The starting design is an antibody Fv directed at a cupin domain-containing protein from Actinomycetes.

Target: MDSISLTQLADEQLAAARSSNSGRAAHTVHGGHDHPLRQTVIALAKGHELSEHHTPGETTLQVLRGHVRLATADDAWEGKTGDLLVVPRDRHGLQAIDDSVVMLTVLADS

Starting design: VH: QVQLVQSGAEVKKPGASVKVSCKAFGYTFIYSFTHWVRQAPGQGLEWVGWILPSDGDTNYAQKFQGRVTMTRDTSISTAYMELSRLRSDDTAVYYCARLDPETLVLAIWGQGTMVTVSS VL: DIQMTQSPSSVSASVGDRVTIACRASESVDYELNWYQQRPGKAPQLLIYAADRLYSGVPSRFSGSGSGTDFTLTINSLQPEDFATYYCQQSYVYPATFGGGTKLEIK

Predicted starting complex, target first:
């Protein structure tokens, strides 16, 4: 059995994001070439964003810390610590309204 | 309909201050960062900074630290940029802009406010 | 700060021509590179975002390519309304920085 503290990882990733020129840090929790289930923790410093257009499969986003906004052409969602979103397949962007950490979980298309 | 409408042109003397307003329409003002970008005549574009209206937090380009102050009035959905100790090389069109929520890129711009600094 | 270098600074071309404009970043900006068109007296208008994505309402004769440090805007079959100034801009880090511009003039 392998285990990771998401609380501790969120602290580490947010510190890394704050000290990075890009305001971003990411850590793959689970994944690889033979794993259709993929989980990535992403930290974003306030005012930073990710321009993401498509997901490679069924995706959820959990807010581990902070306040984020996810938007598509037709809709927007705001989430805070403890919230979970089923992410639409459409093009979407993610913005940190406050220093934030999210976990993306993707079941990749085969 | 999303729109940013800015205050009118200003003529100032060196050493003065100018305050430009940017009124927002058709979106959730308090959680949308308002960016400011300037363009000197015949020159390229220069990012000045942003303000988040919900808490008033700001991020300024280092070049403007100490001279720029960004504020907002959430009751009228208006952001402000004040530039102090004006010099002739502050002559520029000042734009407010916000990110398009779909692309998260500066795609929604005010009409611009010309600020002229001359003696 | 990430420096954005555009070339050429100006281009003379005719309606129907194909034009390319280059943009180089001083360090990698991944795919976070955007292209704007600006007509005299108007605010910049977004054409391309995320290096190669066409913004809504922009004609398909515009295209973008590249990643990392080297990017290109291409205009196929120039139209009279395309004579304007073009800017690249990185949105990877703050401060956001713009290229110096490329003025496209009628020959």
């Amino acid at each position: 059995m392998d285990s990771i503290s998401l609380t501790q990882l969120a602290d580490e990733q947010l510190a890394a994001a704050r000290s990075s020129n890009s305001g971003r840090a990411a850590h793959t929790v689970h994944g690889g070439h033979d794993h259709p289930l993929r989980q990535t923790v992403i930290a974003l410093a306030k005012g930073h964003e990710l321009s993401e257009h498509h997901t490679p499969g069924e995706t959820t986003l959990q807010v581990l810390r902070g306040h984020v906004r996810l938007a598509t052409a037709d809709d927007a969602w705001e989430g805070k610590t403890g919230d979970l979103l089923v992410v639409p397949r459409d093009r979407h962007g993610l913005q940190a309204i406050d220093d934030s950490v999210v976990m993306l979980t993707v079941l990749a298309d085969s | 309909q999303v729109q940013l409408v800015q205050s009118g042109a200003e003529v100032k003397k060196p050493g003065a201050s100018v305050k430009v307003s940017c009124k927002a329409f058709g979106y959730t003002f308090i959680y949308s960062f308002t960016h400011w970008v300037r363009q000197a005549p015949g020159q390229g574009l220069e990012w000045v900074g942003w303000i988040l209206p919900s808490d008033g937090d700001t991020n300024y380009a280092q070049k403007f630290q100490g001279r720029v102050t960004m504020t907002r009035d959430t009751s009228i959905s208006t952001a402000y940029m004040e530039l102090s100790r004006l010099r002739s090389d502050d002559t520029a069109v000042y734009y407010c802009a916000r990110l398009d929520p779909e692309t998260l890129v500066l795609a929604i711009w005010g009409q611009g406010t010309m600020v002229t600094v001359s003696s | 700060d990430i420096q954005m270098t555009q070339s050429p600074s100006s281009v003379s071309a005719s309606v129907g021509d194909r034009v390319t404009i280059a943009c180089r970043a001083s360090e990698s900006v991944d795919y976070e590179l955007n292209w704007y068109q600006q007509r005299p007296g108007k605010a910049p208008q977004l054409l391309i975002y995320a290096a190669d994505r066409l913004y809504s309402g922009v004609p398909s004769r515009f295209s973008g390519s590249g990643s990392g440090t080297d990017f290109t805007l291409t205009i196929n079959s120039l139209q009279p309304e395309d004579f304007a100034t073009y800017y690249c801009q990185q949105s990877y880090v703050y401060p956001a920085t713009f290229g110096g511009g490329t003025k496209l003039e009628i020959k």

All structures and outcomes here are model-based predictions, untested by experiment. Residues are numbered sequentially along each chain, not by an antibody scheme.

The Fv sits against target strands and their adjoining loops. Heavy-chain F33, W50 and L52 gather around target K46, which forms salt bridges with heavy-chain D55 and D57. Heavy-chain L104 rests on the strand containing target G93 to Q95, and heavy-chain E102 pairs with target R91. Light-chain Y92, V93 and Y94 together cover target N21, S22, R24, G47 and H48.

## Heavy-chain S32W

S32W, in CDR-H1, ranks lower than the starting design. The serine only grazes target R69, and with tryptophan the Fv cannot be placed confidently. There may be too little room for a large ring.

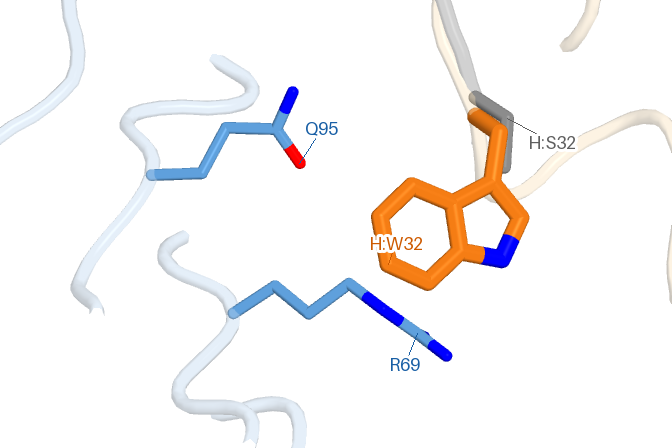
Heavy-chain S32W near target R69 and Q95, with the old side chain gray, the new one orange and target residues blue. Each close-up shows one of several predicted models, with close polar atoms joined by dashes; only those that persist from model to model count as bonds in the text.

## Light-chain S91W

The predicted effect of S91W is negative. This CDR-L3 serine makes marginal contact with target R24, and the variant has no reliable pose. The added bulk may disturb the neighboring loop residues that meet the target.

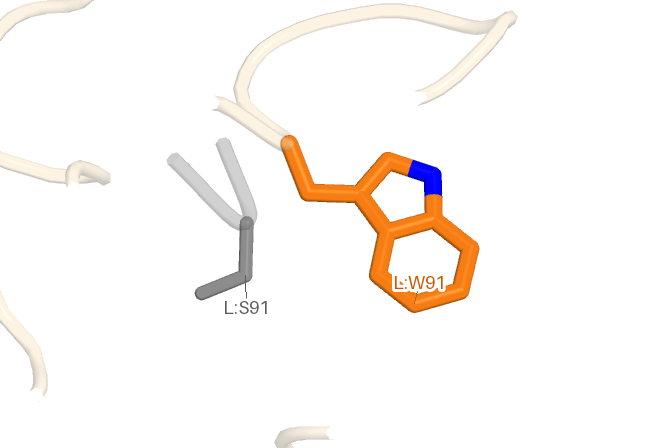
Light-chain S91W, with no target residue close enough to draw.

## Heavy-chain L99I

L99I comes out behind in the prediction. The CDR-H3 leucine brushes target E49 and Q95, whereas the variant's placement is uncertain. Such light contacts explain little, though branching nearer the backbone could alter the loop's shape.

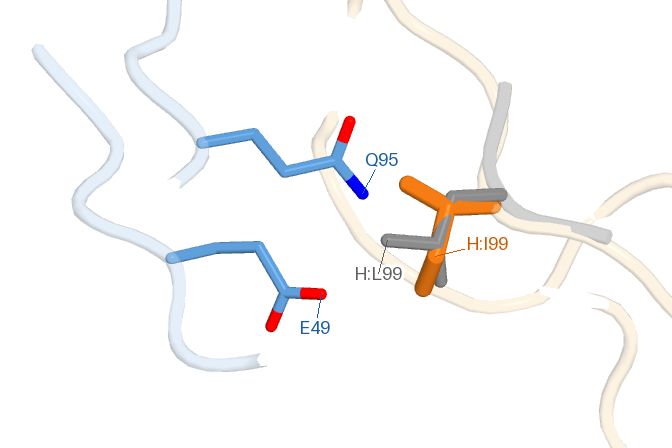
Heavy-chain L99I beside target E49 and Q95.

## Heavy-chain L104K

Predicted affinity is lower with L104K. Leucine reaches from CDR-H3 to lie against target E49, G93, L94 and Q95, and no dependable pose emerges with lysine. Burying a charge on this patch probably costs more than nearby target E49 can repay.

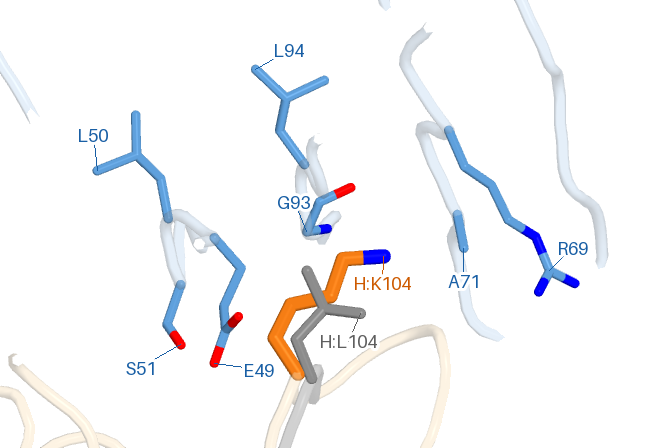
Heavy-chain L104K, overlaid on the earlier pose, near target E49, G93 and L94.

## Heavy-chain F33N

The CDR-H1 variant F33N ranks lower. Phenylalanine spans target K46, G47, Q95 and I97, while asparagine leaves the complex poorly defined. A small polar amide is unlikely to replace the ring's broad nonpolar surface.

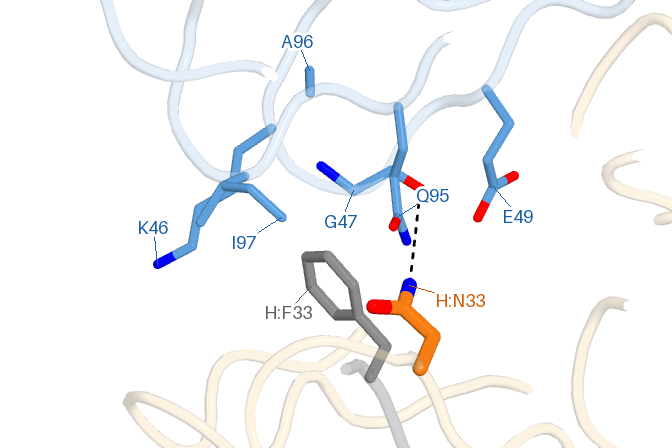
Heavy-chain F33N among target K46, G47, Q95 and I97.

## Heavy-chain F29N

F29N comes out ahead of the starting design in the prediction and is carried forward. The CDR-H1 phenylalanine has no consistent target contact, whereas asparagine just reaches target R69 and E78. An amide plausibly suits these charged neighbors better. Elsewhere, a backbone hydrogen bond between heavy-chain T103 and target S51 disappears, so the contacts explain the gain only partly.

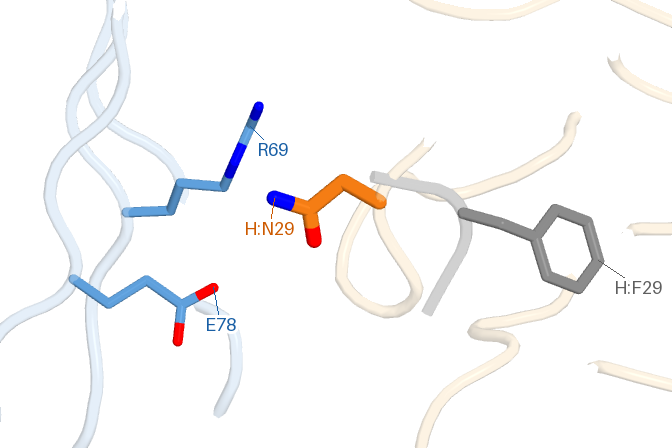
Heavy-chain F29N near target R69 and E78, with the old binder overlaid on the new pose.

## Heavy-chain L104Y

L104Y ranks far lower than the best design so far, which carries F29N. Leucine's fit against target G93 to Q95 gives way to an uncertain pose. Taken with the lysine variant, this suggests a site suited to a nonpolar side chain of moderate size.

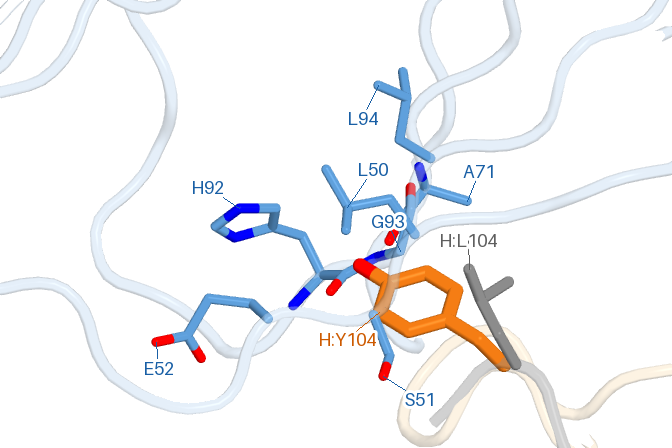
Heavy-chain L104Y, overlaid on the earlier pose, near target A71, G93 and L94.

## Heavy-chain Y31K

With Y31K, predicted affinity is much lower. The CDR-H1 tyrosine lies across target H67, E78 and I97, and the lysine variant cannot be positioned reliably. Although lysine could in principle pair with target E78, the ring's flat surface seems to matter more.

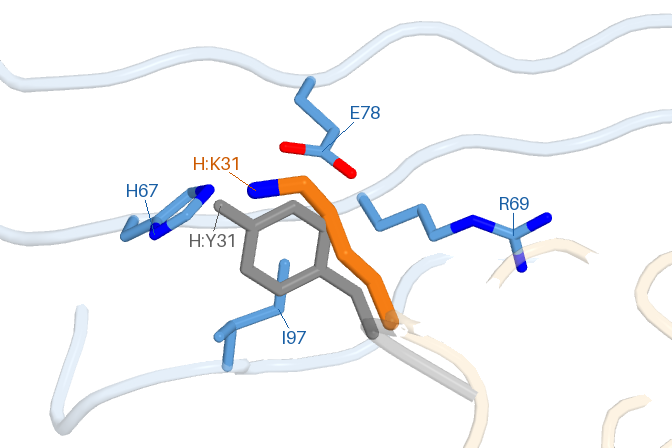
Heavy-chain Y31K, overlaid on the earlier pose, beside target H67, R69, E78 and I97.

## Light-chain Y94F

Y94F has a strongly negative predicted effect. Tyrosine contacts target G47 and H48 and hydrogen-bonds to the G47 backbone, while phenylalanine yields no trustworthy pose. Because the swap removes only the hydroxyl, that hydrogen bond is probably an important anchor.

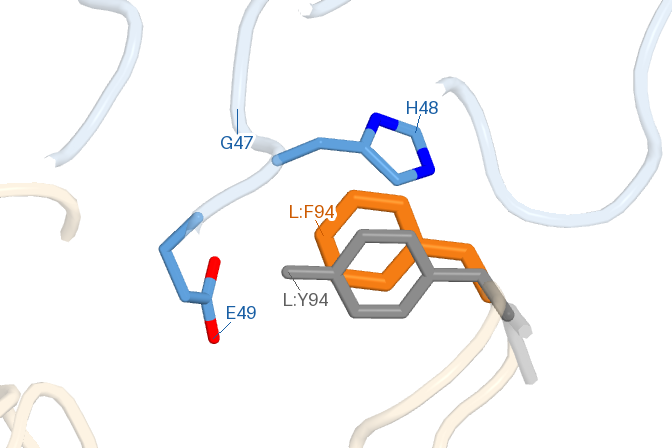
Light-chain Y94F beside target G47, H48 and E49.

## Light-chain E32L

E32L ranks about level with the best design so far and is not kept. In CDR-L1, a glancing contact with target S51 is traded for one with target R24. Heavy-chain L52 gains packing against target K46, but heavy-chain Y31, heavy-chain D57 and light-chain Y92 lose packing against target E78, K46 and S22, respectively. These shifts may roughly cancel.

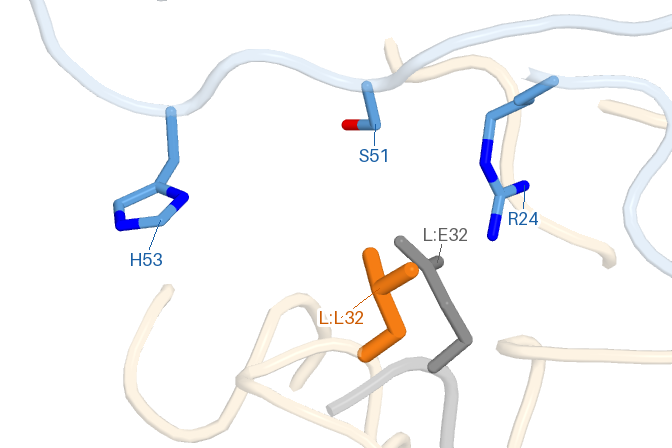
Light-chain E32L near target R24, S51 and H53.

## Heavy-chain D55W

D55W falls far behind in the prediction. The CDR-H2 aspartate forms a salt bridge with target K46, and with tryptophan the binding geometry is unresolved. Loss of the charge pair, added bulk or both could be responsible.

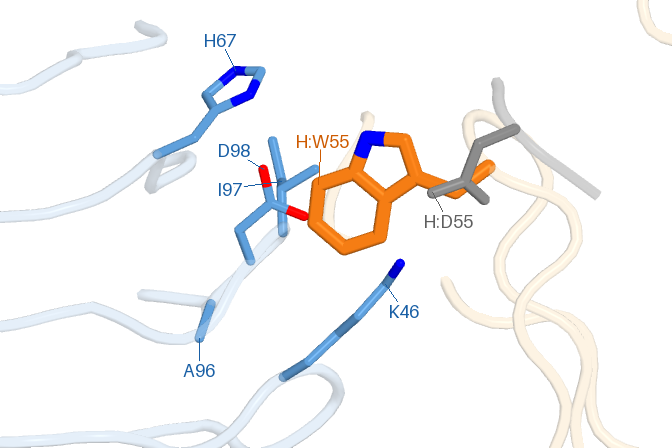
Heavy-chain D55W, overlaid on the earlier pose, near target K46, H67 and I97.

## Light-chain V93H

The V93H variant ranks much lower. Valine fits against the target loop at N21 and S22, whereas histidine gives no settled pose. A larger, more polar ring may fit poorly where the loops meet.

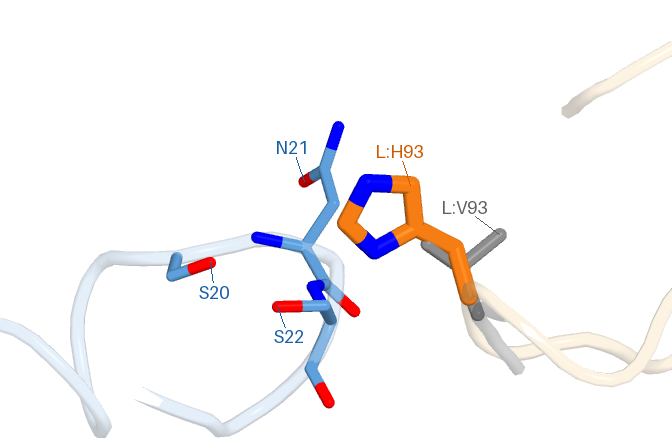
Light-chain V93H, overlaid on the earlier pose, beside target S20, N21 and S22.

## Light-chain A96R

Predicted affinity is higher with A96R, which joins heavy-chain F29N in the best design so far. Alanine makes no lasting target contact, but arginine reaches from CDR-L3 to form a salt bridge with target E49. Another bridge appears between light-chain E32 and target R24. Better charge pairing is the likely source of the gain.

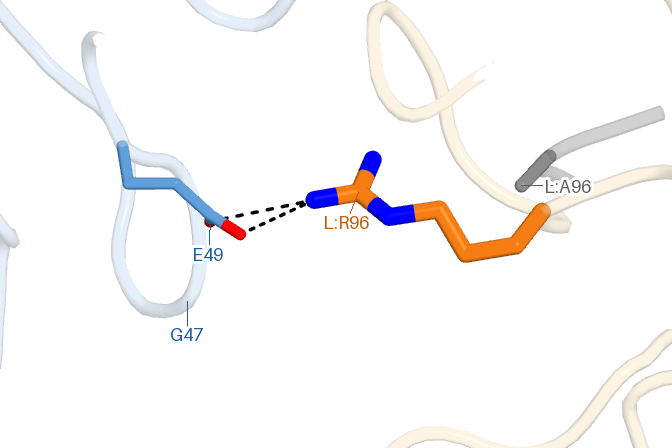
Light-chain A96R near target G47 and E49.

## Heavy-chain P101Y

P101Y leaves the prediction essentially unchanged and is not carried forward. Proline skims target R69 and A71, while tyrosine packs against both and hydrogen-bonds to R69. The added contacts bring no clear benefit, perhaps because CDR-H3 loses proline's rigidity.

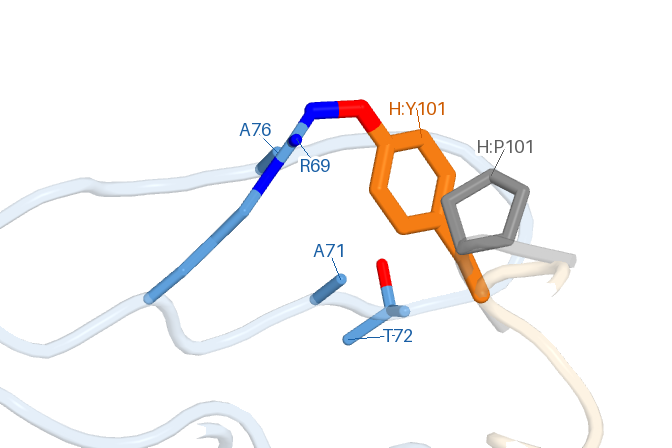
Heavy-chain P101Y near target R69, A71, T72 and A76.

## Light-chain Y94H

Y94H comes out behind in the prediction. Histidine still lies against target H48 but loses both the packing and the backbone hydrogen bond at target G47. As with phenylalanine, the result suggests that this site needs the reach of tyrosine's hydroxyl.

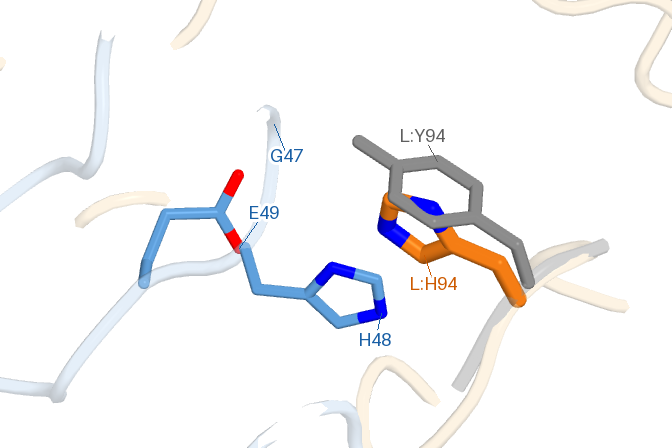
Light-chain Y94H beside target G47, H48 and E49.

## Light-chain Y31F

The predicted effect of Y31F is roughly neutral, and tyrosine stays. In the best design so far, this CDR-L1 residue rests on target S51 and H53. Phenylalanine holds no steady contact, while heavy-chain L99 gains packing against target E49. The lost contacts may be minor, or offset by that gain.

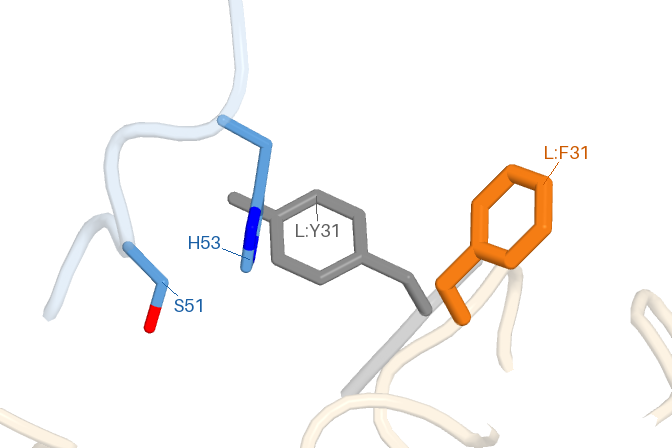
Light-chain Y31F near target S51 and H53.

## Heavy-chain E102H

E102H ranks higher and is kept. In the best design so far, the glutamate contacts target T72 and A73 but no longer has its starting salt bridge to target R91. Histidine retains that packing, extends it to target D75 and hydrogen-bonds to the backbone of T72 and D75. A ring able to donate hydrogen bonds probably suits this acidic stretch better than a carboxylate.

Elsewhere, heavy-chain L99 gains packing against target E49, and light-chain Y49 gains packing and a hydrogen bond with target E52. Light-chain Y92 loses its backbone hydrogen bond to target R24.

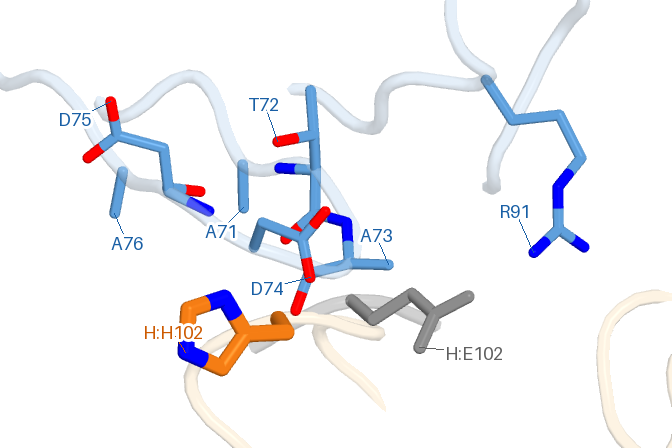
Heavy-chain E102H near target T72, A73, D74, D75 and R91.

## The overall best design

The top-ranked design combines heavy-chain F29N+E102H with light-chain A96R. It ranks far higher than the start, and its interface is predicted with confidence. In this complex, heavy-chain N29 hydrogen-bonds to target E78.

Final design: VH: QVQLVQSGAEVKKPGASVKVSCKAFGYTNIYSFTHWVRQAPGQGLEWVGWILPSDGDTNYAQKFQGRVTMTRDTSISTAYMELSRLRSDDTAVYYCARLDPHTLVLAIWGQGTMVTVSS VL: DIQMTQSPSSVSASVGDRVTIACRASESVDYELNWYQQRPGKAPQLLIYAADRLYSGVPSRFSGSGSGTDFTLTINSLQPEDFATYYCQQSYVYPRTFGGGTKLEIK

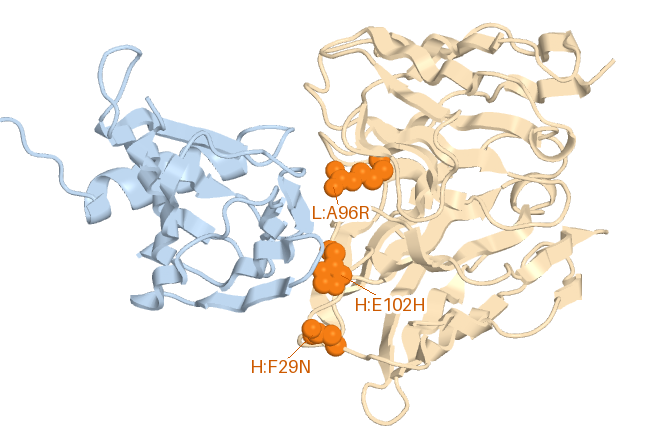
The whole final complex, with the target pale blue, the binder pale orange and side chains that differ from the start as orange spheres.

## What this target wants from a binder

The predictions favor closely fitted packing, with aromatic rings at heavy-chain 31 and 33 around target I97, leucine at heavy-chain 104 against target G93 to Q95, and compact valine at light-chain 93. At light-chain 94 they prefer tyrosine, whose hydroxyl can reach the target G47 backbone.

Around this core, they favor matched polar partners: aspartate at heavy-chain 55, alongside heavy-chain D57, for target K46; arginine at light-chain 96 for target E49; asparagine at heavy-chain 29 for target E78; and histidine at heavy-chain 102 for the backbone of target T72 and D75.

The swaps tried at light-chain 31 and 32 and heavy-chain 101 make little predicted difference. The predictions argue against tryptophan at heavy-chain 32 or 55 or light-chain 91, isoleucine at heavy-chain 99, and replacing the core packing residues with charged, more polar or oversized side chains.